A leucine beside an arginine, in a loop between two strands, marks this site on a nucleotidyltransferase family protein from Ligilactobacillus acidipiscis. The binder is an antibody Fv. All structures and outcomes here are model predictions, untested by experiment.

Target: MYKKKFLDIISHDPEINEIFKILEKMHLPEATICGGTIRNLIWNKQTGHQSSLKLGDIDVYYKNSNQSYENFLMTKEILAQNHSLYLWNIKNICLPARHLSHRRFYDSIEKTIADFPETATSVGIQKSRLNGYHVIAPYGLADLFELQVSPTPNYAVGQAGHQRYQQRLTNKAWQTRWPELTIND

Starting design: VH: QVQLVQSGAEVRKPGASTKVSCKASGYNLTNSLLHWVRQAPGQGLEWMGIIDFRFGDTTYAQKLQGRVTMTRDTSTSTVYMELSSLRSEDTAVYYCAREDYSTPPDSDYLDYWGQGTLVTVSS VL: QSVLTQPSSVSGTPGQRVTISCSGSSSKFGGVAINWYQQLPGTAPKLLIYGNNNRPSGVPDRFSGSKSGTSASLAISGLQSEDEADYYCAAQEEDGNTWVFGGGTKLTVL

In silico complex, binder last:
Amino acid sequence: MYKKKFLDIISHDPEINEIFKILEKMHLPEATICGGTIRNLIWNKQTGHQSSLKLGDIDVYYKNSNQSYENFLMTKEILAQNHSLYLWNIKNICLPARHLSHRRFYDSIEKTIADFPETATSVGIQKSRLNGYHVIAPYGLADLFELQVSPTPNYAVGQAGHQRYQQRLTNKAWQTRWPELTIND
Amino acid sequence: QVQLVQSGAEVRKPGASTKVSCKASGYNLTNSLLHWVRQAPGQGLEWMGIIDFRFGDTTYAQKLQGRVTMTRDTSTSTVYMELSSLRSEDTAVYYCAREDYSTPPDSDYLDYWGQGTLVTVSS
Amino acid sequence: QSVLTQPSSVSGTPGQRVTISCSGSSSKFGGVAINWYQQLPGTAPKLLIYGNNNRPSGVPDRFSGSKSGTSASLAISGLQSEDEADYYCAAQEEDGNTWVFGGGTKLTVL
């Protein structure tokens, strides 16, 4: 139901198109714009708010098993210096943070996205080299388009991650900007 | 040691279809574009089309649009090219070739080629 | 379709330098890289030059490529009898999903 609408929004967004051109030049395998970047875009569209990806983080996951940590840091620096109008938040799923032990590691982009705290945040887009856009939505797109904020399985009531879900609701205060959101436990 | 191994030679009648396979061994096609290129006897190379192995997206040469279909099977690292409504001028050697886009610099060249598959269309 | 134009044949004697030209329209090929493929008799094509002027591992340095605007050239110095083959230029059209081969050039070593 929402997949066609989603892809229509994505394919006609000039900032999405610009970001993918940048990511292609950076040679980031399986580059995926995801998370809050996509969520906020759709929430703005659904509620009639002005939308610019320059006003928030650009969440990008990619998968490169051959990248050194030093090369990863260089990649981050190049993006920040050469494309400074966007607030890049890139992650290579093959490279754990050296001193952080709280993040689970998965062998695929889709599994990584499925472990985001909210179902509406668990969305991503990839672009084929033939310019087709492809959606990753492990829990579908309905919660996103219907303005439902619900935890994913590892963040549900009774799970270790539930406290983080509740902290995010408090810290992000999403209903301040989007009062139409329904917050679920 | 990367290899693209194609299916064997075929003889077809006009109006029939042919389906040629191309299987990778020794590497992962996930970040690859697979091209199909044919060569009629005594003629040059003719680009037929391309498939993005990861997503299955395709683009075909304009003159073949409507007669060619390219597909892939990710579980077997295999791509297929099917050409329908065959004519005698479709007699050619059909090659698959890889374009890898997983590493810099910008890749737009065909680094590995299959051995070729002769398809003969005769009445 | 877009066209990359090559001479149908060139010839040279052992030790000479020969060049093979490749040209296309500026609207389709002005901003793209030209690649070159060698096809020995009875074999599949092999990558010879990529990105206008780069040699993959195993290609002798007597093969070189260049591009200026929409005109590209493959040069073979110190010509050898084993260089007798067909040579194709190729490119992706600018801002498109279409790839084009030149018509091919038969090199004869006399």

Numbering runs sequentially along each chain rather than by an antibody scheme. Binder residues carry VH or VL; unmarked residues are the target's. Initially, Leu130 and Arg129 lie against CDR-H2 and surrounding loops, while a second target loop presents His27, Pro29 and Glu30. Each design is compared with the best so far, the working design.

## Both CDR3 loops

There is reason to expect that VH proline 105 to histidine with VL asparagine 97 to phenylalanine weakens binding. No reliable pose emerges. VH Pro105 only grazes His27, but VL Asn97 packs against Leu130 and hydrogen-bonds to its backbone, a bond phenylalanine's side chain cannot make.

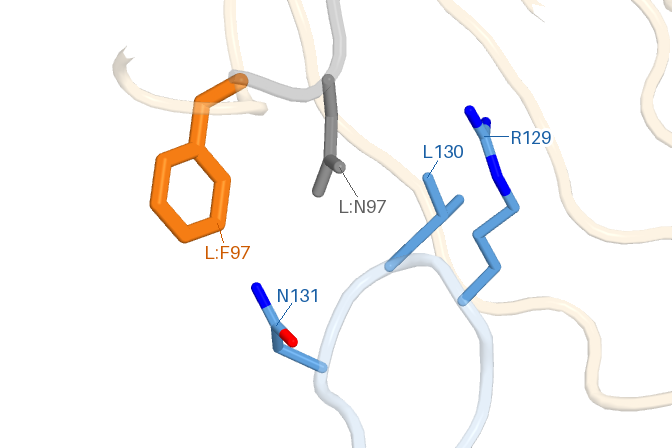
VL asparagine 97 to phenylalanine near Arg129, Leu130 and Asn131, with the old side chain gray, the new orange and the target blue. Only one of the repeated predictions is pictured each time, with dashes for its possible hydrogen bonds; the text counts only contacts that most of the models share.

## VH 54 and 102

With VH arginine 54 to leucine and VH serine 102 to leucine, predicted engagement of the target intensifies. VH Leu54 still touches Glu30 but forfeits arginine's salt bridge to it and hydrogen bond to Gln126. VH Leu102 rests against Pro29, which serine merely brushed; this nonpolar pairing may outweigh those losses. Both replacements enter the working design.

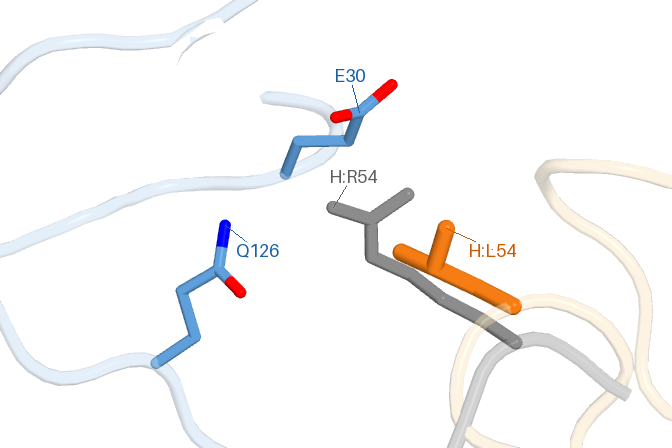
VH arginine 54 to leucine, with Glu30 and Gln126.

## VH 28, 54, 105 and VL 99

For VH asparagine 28 to threonine, leucine 54 to arginine and proline 105 to alanine, with VL tryptophan 99 to alanine, predicted affinity declines steeply. The pose becomes uncertain. VH Pro105 and VL Trp99 only skim His27 and Leu130, but may support the shapes of their loops.

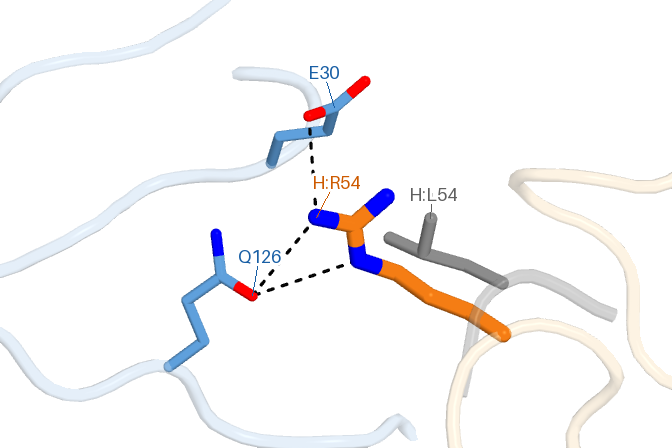
VH leucine 54 to arginine, with Glu30 and Gln126.

## VH 31 in CDR-H1

VH asparagine 31 to tyrosine is expected to strengthen binding. Asparagine scarcely reaches Pro29, whereas tyrosine lies against Pro29 and Glu30 and hydrogen-bonds to the latter, displacing VH Leu54 as its packing partner. A ring tipped with a hydroxyl appears to suit these nonpolar and acidic neighbours. The replacement is kept.

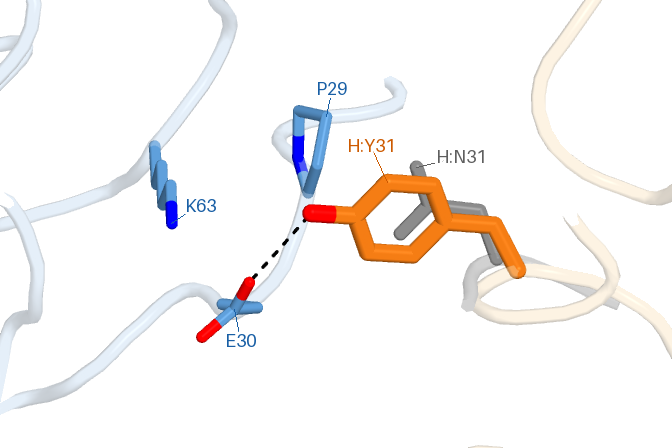
VH asparagine 31 to tyrosine, with Pro29, Glu30 and Lys63.

## VH 33 and CDR-H2

After VH leucine 33 to alanine, isoleucine 50 to threonine, aspartate 52 to serine and phenylalanine 55 to tyrosine, modelled engagement wanes sharply, leaving no dependable pose. In the working design, VH Leu33 meets Arg129, VH Ile50 and VH Asp52 press on Leu130, and the aspartate bonds to the Arg129 backbone. VH Phe55 covers Gln126, Lys127, Ser128 and His134. Shrinking three of these side chains probably hollows out the interface.

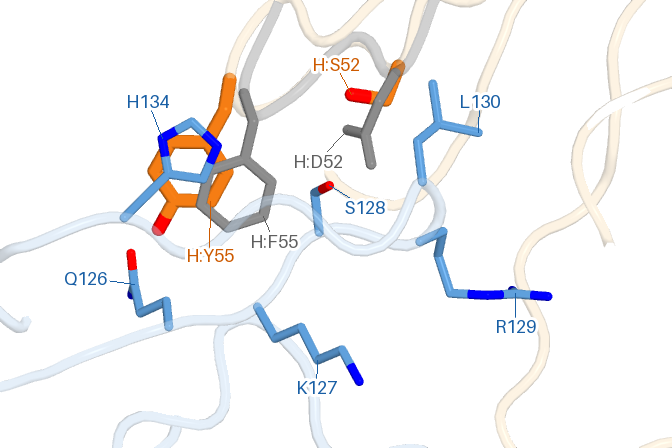
VH phenylalanine 55 to tyrosine and aspartate 52 to serine, laid onto the earlier pose beside Gln126 to Leu130 and His134.

## VH 99 in CDR-H3

For VH glutamate 99 to alanine, predicted affinity stays about level. Neither side chain holds a target contact, so the charge seems dispensable. The working design is unchanged.

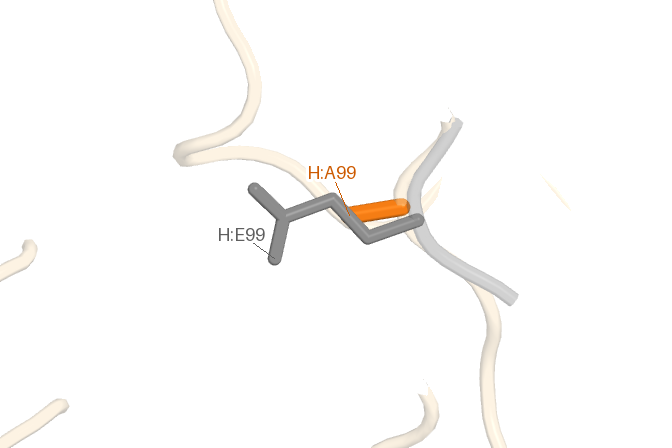
VH glutamate 99 to alanine, with no target residue close enough to draw.

## VH 31, 102, 106 and VL 30

There is reason to expect that VH tyrosine 31 to asparagine, leucine 102 to aspartate and aspartate 106 to glycine, with VL glycine 30 to alanine, weaken binding. The first two give up the packing on Pro29 and the hydrogen bond to Glu30, and a faint touch on His27 also disappears. New packing by VH Leu33, VH Leu54 and VH Tyr101 apparently cannot compensate.

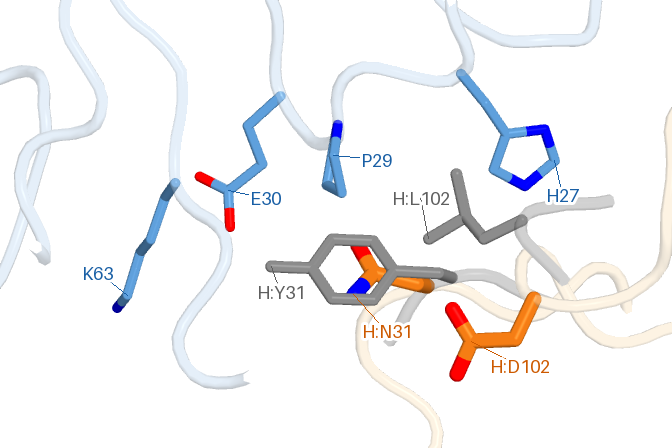
VH tyrosine 31 to asparagine and leucine 102 to aspartate, with His27, Pro29, Glu30 and Lys63.

## VL 30 and 94

With VL glycine 30 to glutamate and glutamate 94 to serine, predicted engagement persists essentially unchanged. Neither position steadily touches the target before or after, and neither replacement is adopted.

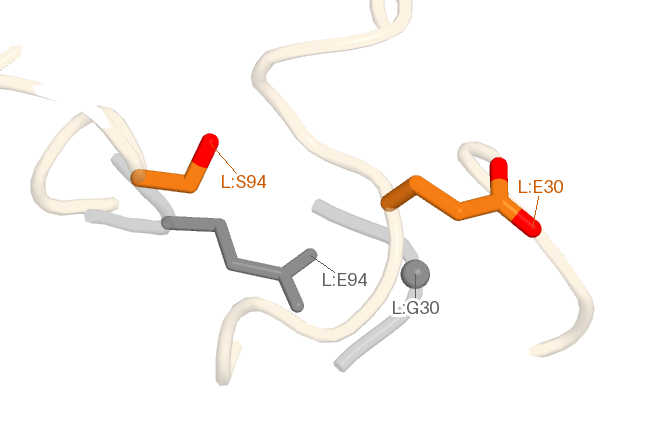
VL glycine 30 to glutamate and glutamate 94 to serine, with no target residue close enough to draw.

## VH 31, 58, 59 and 101

For VH tyrosine 31 to isoleucine, threonine 58 to glutamine, threonine 59 to tryptophan and tyrosine 101 to glutamate, predicted affinity falls far below the working design's. No convincing pose remains. The rings that met Pro29, Glu30 and Arg129 are gone, and larger replacements for the threonines may crowd Leu130.

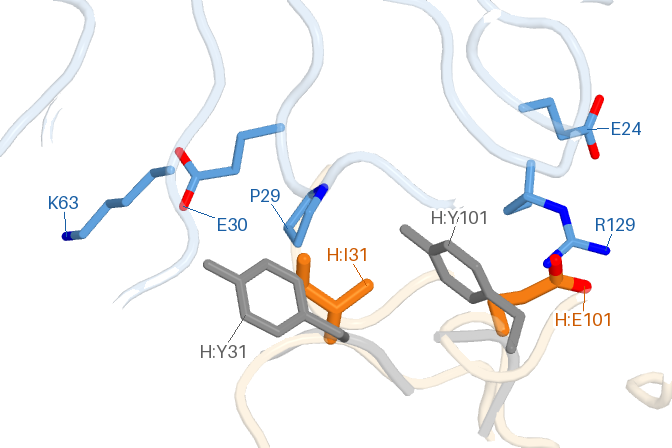
VH tyrosine 101 to glutamate and tyrosine 31 to isoleucine, laid onto the earlier pose beside Glu24, Pro29, Glu30, Lys63 and Arg129.

## VH 31, 102 and CDR-L3

VH tyrosine 31 to asparagine and leucine 102 to serine, with VL glutamine 92 to glutamate and glycine 96 to serine, are expected to weaken binding. The VL positions make no lasting contact, so the likelier cause is that small polar residues leave Pro29 uncovered. VH Leu54 returns to Glu30, but the tyrosine's hydrogen bond is lost.

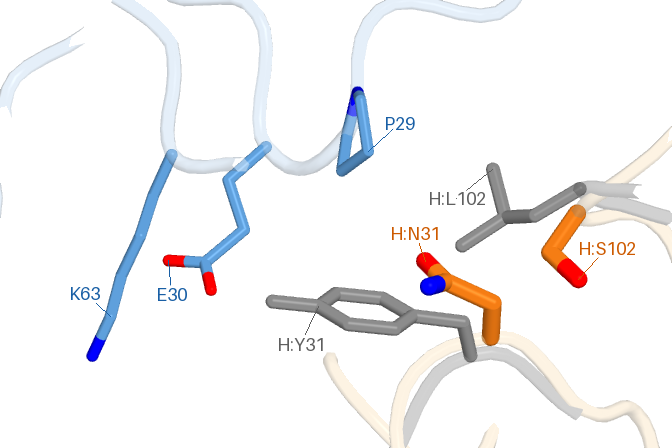
VH tyrosine 31 to asparagine and leucine 102 to serine, with Pro29, Glu30 and Lys63.

## VH 31 and 59

With VH tyrosine 31 to proline and threonine 59 to tyrosine, modelled engagement drops greatly and the pose is unresolved. Proline cannot donate a hydrogen bond to Glu30 and may distort CDR-H1. Alternatively, a ring may not fit where VH Thr59 grazes Leu130.

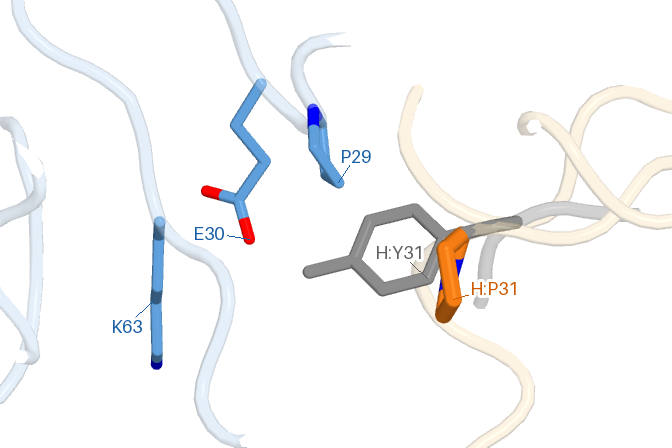
VH tyrosine 31 to proline, with Pro29, Glu30 and Lys63.

## VH 31 and 101

For VH tyrosine 31 to tryptophan and tyrosine 101 to aspartate, the prediction is a large decline in affinity, without a trustworthy pose. Tryptophan lacks the hydroxyl suited to Glu30. Aspartate complements the charge of Arg129 but offers little of the flat surface that VH Tyr101 lays against it. Either could be responsible.

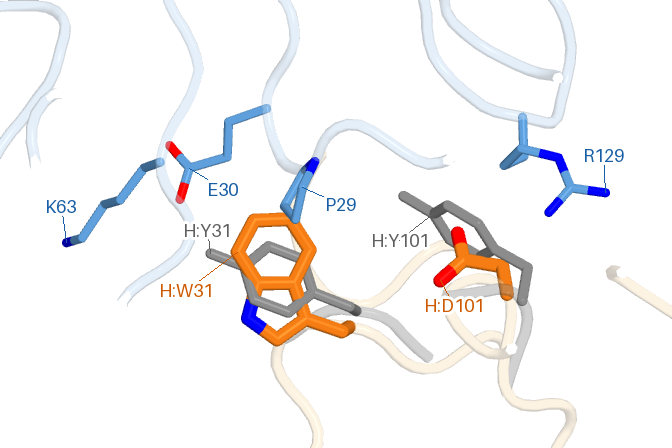
VH tyrosine 31 to tryptophan and tyrosine 101 to aspartate, laid onto the earlier pose beside Pro29, Glu30, Lys63 and Arg129.

## VH 28 and the VL loops

There is reason to expect that VH asparagine 28 to threonine, with VL glycine 31 to asparagine, proline 56 to alanine and glycine 96 to threonine, strengthens binding. None of these positions steadily touches the target in either form, so contacts do not explain the gain. All four are carried forward.

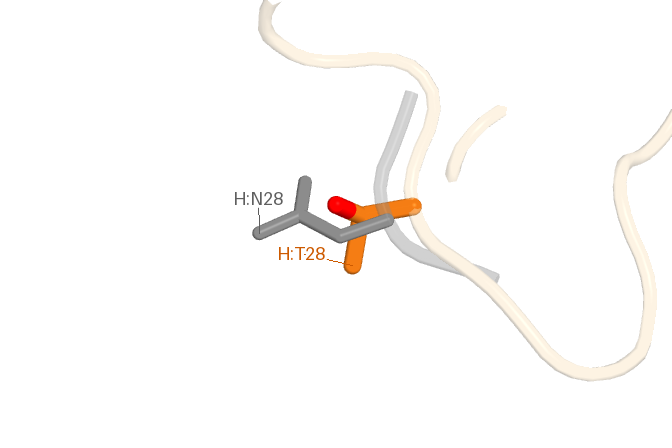
VH asparagine 28 to threonine, with no target residue close enough to draw.

## VH 31 alone

With VH tyrosine 31 to glycine, predicted engagement wanes. The packing on Pro29 and Glu30 and the hydrogen bond vanish, leaving a glancing contact with Arg129, although VH Leu33 now reaches Leu130. This single replacement ties the loss to removing the tyrosine.

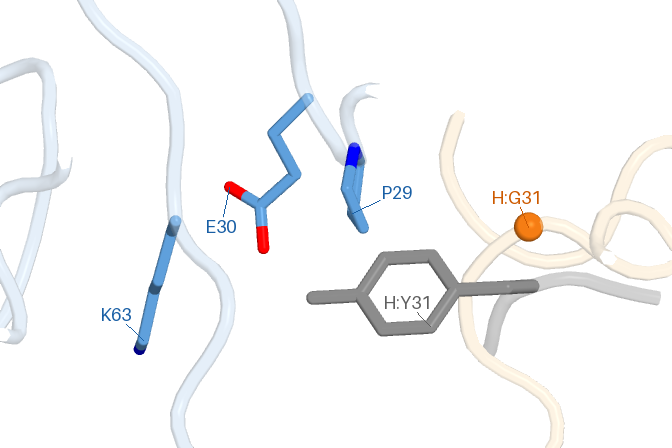
VH tyrosine 31 to glycine, with Pro29, Glu30 and Lys63.

## VH 31 and 54

For VH tyrosine 31 to asparagine and leucine 54 to arginine, predicted affinity declines. VH Arg54 restores the salt bridge to Glu30, but VH Asn31 only brushes Pro29, Glu30 and Arg129. The charge pair seems a poor substitute for the tyrosine's combined packing and bonding.

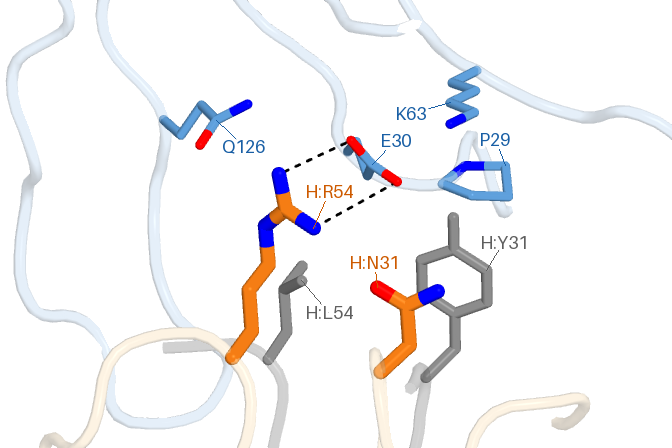
VH tyrosine 31 to asparagine and leucine 54 to arginine, with Pro29, Glu30, Lys63 and Gln126.

## CDR-H2 and CDR-H3

VH isoleucine 50 to arginine, aspartate 52 to serine, tyrosine 101 to asparagine and aspartate 106 to proline are together expected to make binding much weaker. No pose is well defined. The first three alter the residues enclosing Leu130 and Arg129, placing a positive charge by the leucine, while proline cannot keep the hydrogen bond that VH Asp106 now makes to His27.

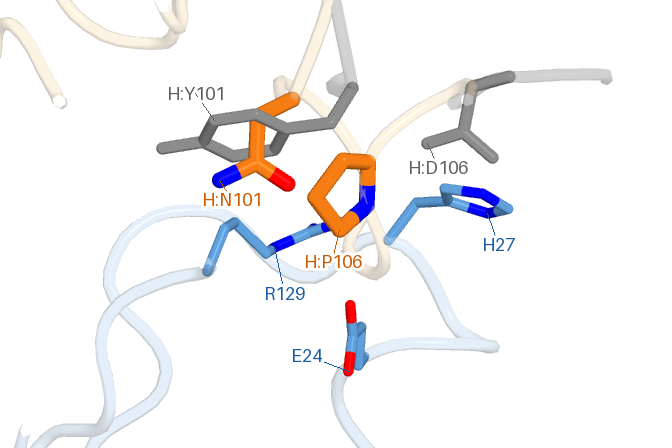
VH tyrosine 101 to asparagine and aspartate 106 to proline, laid onto the earlier pose beside Glu24, His27 and Arg129.

## VH 31 and VL 97

With VH tyrosine 31 to histidine and VL asparagine 97 to glutamate, predicted engagement falls sharply. VH His31 still meets Pro29 but leaves Glu30 to VH Leu54. VL Glu97 stays against Leu130 but trades the backbone hydrogen bond for one to Asn131. Both lost bonds may matter, as may the new charge beside a leucine.

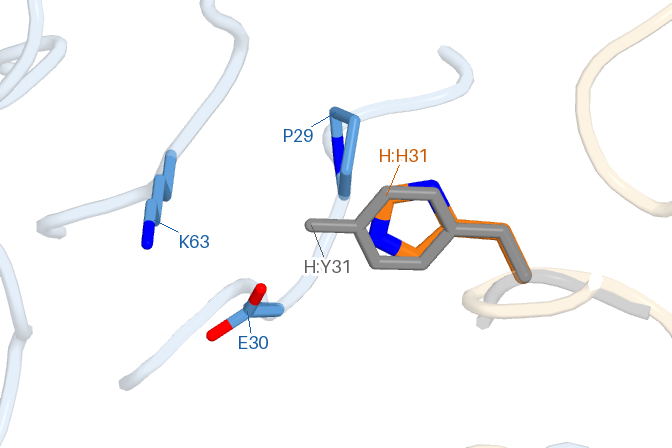
VH tyrosine 31 to histidine, with Pro29, Glu30 and Lys63.

## What the target asks of a binder

The best design overall carries VH Thr28, Tyr31, Leu54 and Leu102 with VL Asn31, Ala56 and Thr96. It is predicted to bind far better than the starting design, with moderate confidence in the interface.

Final design: VH: QVQLVQSGAEVRKPGASTKVSCKASGYTLTYSLLHWVRQAPGQGLEWMGIIDFLFGDTTYAQKLQGRVTMTRDTSTSTVYMELSSLRSEDTAVYYCAREDYLTPPDSDYLDYWGQGTLVTVSS VL: QSVLTQPSSVSGTPGQRVTISCSGSSSKFGNVAINWYQQLPGTAPKLLIYGNNNRASGVPDRFSGSKSGTSASLAISGLQSEDEADYYCAAQEEDTNTWVFGGGTKLTVL

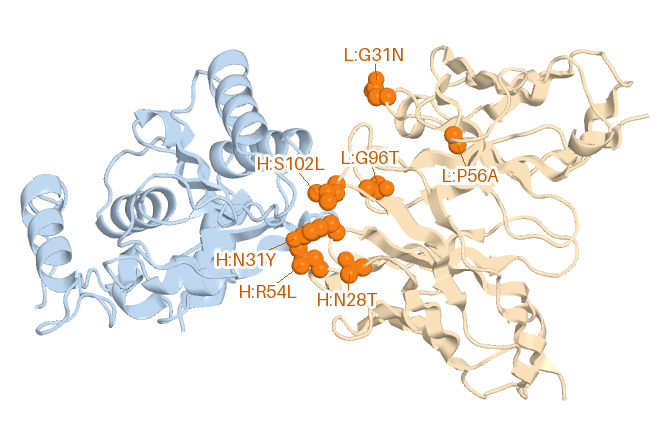
The final complex, target pale blue and binder pale orange, with side chains that differ from the start as orange spheres.

The predictions favor enclosing Arg129 and Leu130 with nonpolar surface from VH Leu33, VH Ile50 and VH Tyr101, while short polar side chains, VH Asp52 and VL Asn97, bond to their backbone. On the adjoining strands, they favor the ring of VH Phe55 alongside VH Asp57, which hydrogen-bonds to Ser128 and His134. These roles rest on modelled contacts and combined replacements, since none was tested alone.

At the other loop, the best-supported preference is tyrosine at VH 31, covering Pro29 and bonding to Glu30. Nonpolar VH Leu102 also covers Pro29, while VH Pro104 packs against His27 and VH Asp106 bonds to it. The predictions argue against uncovering Pro29, exchanging the tyrosine for a salt bridge to Glu30, and shrinking, enlarging or adding charge to the side chains around Arg129 and Leu130.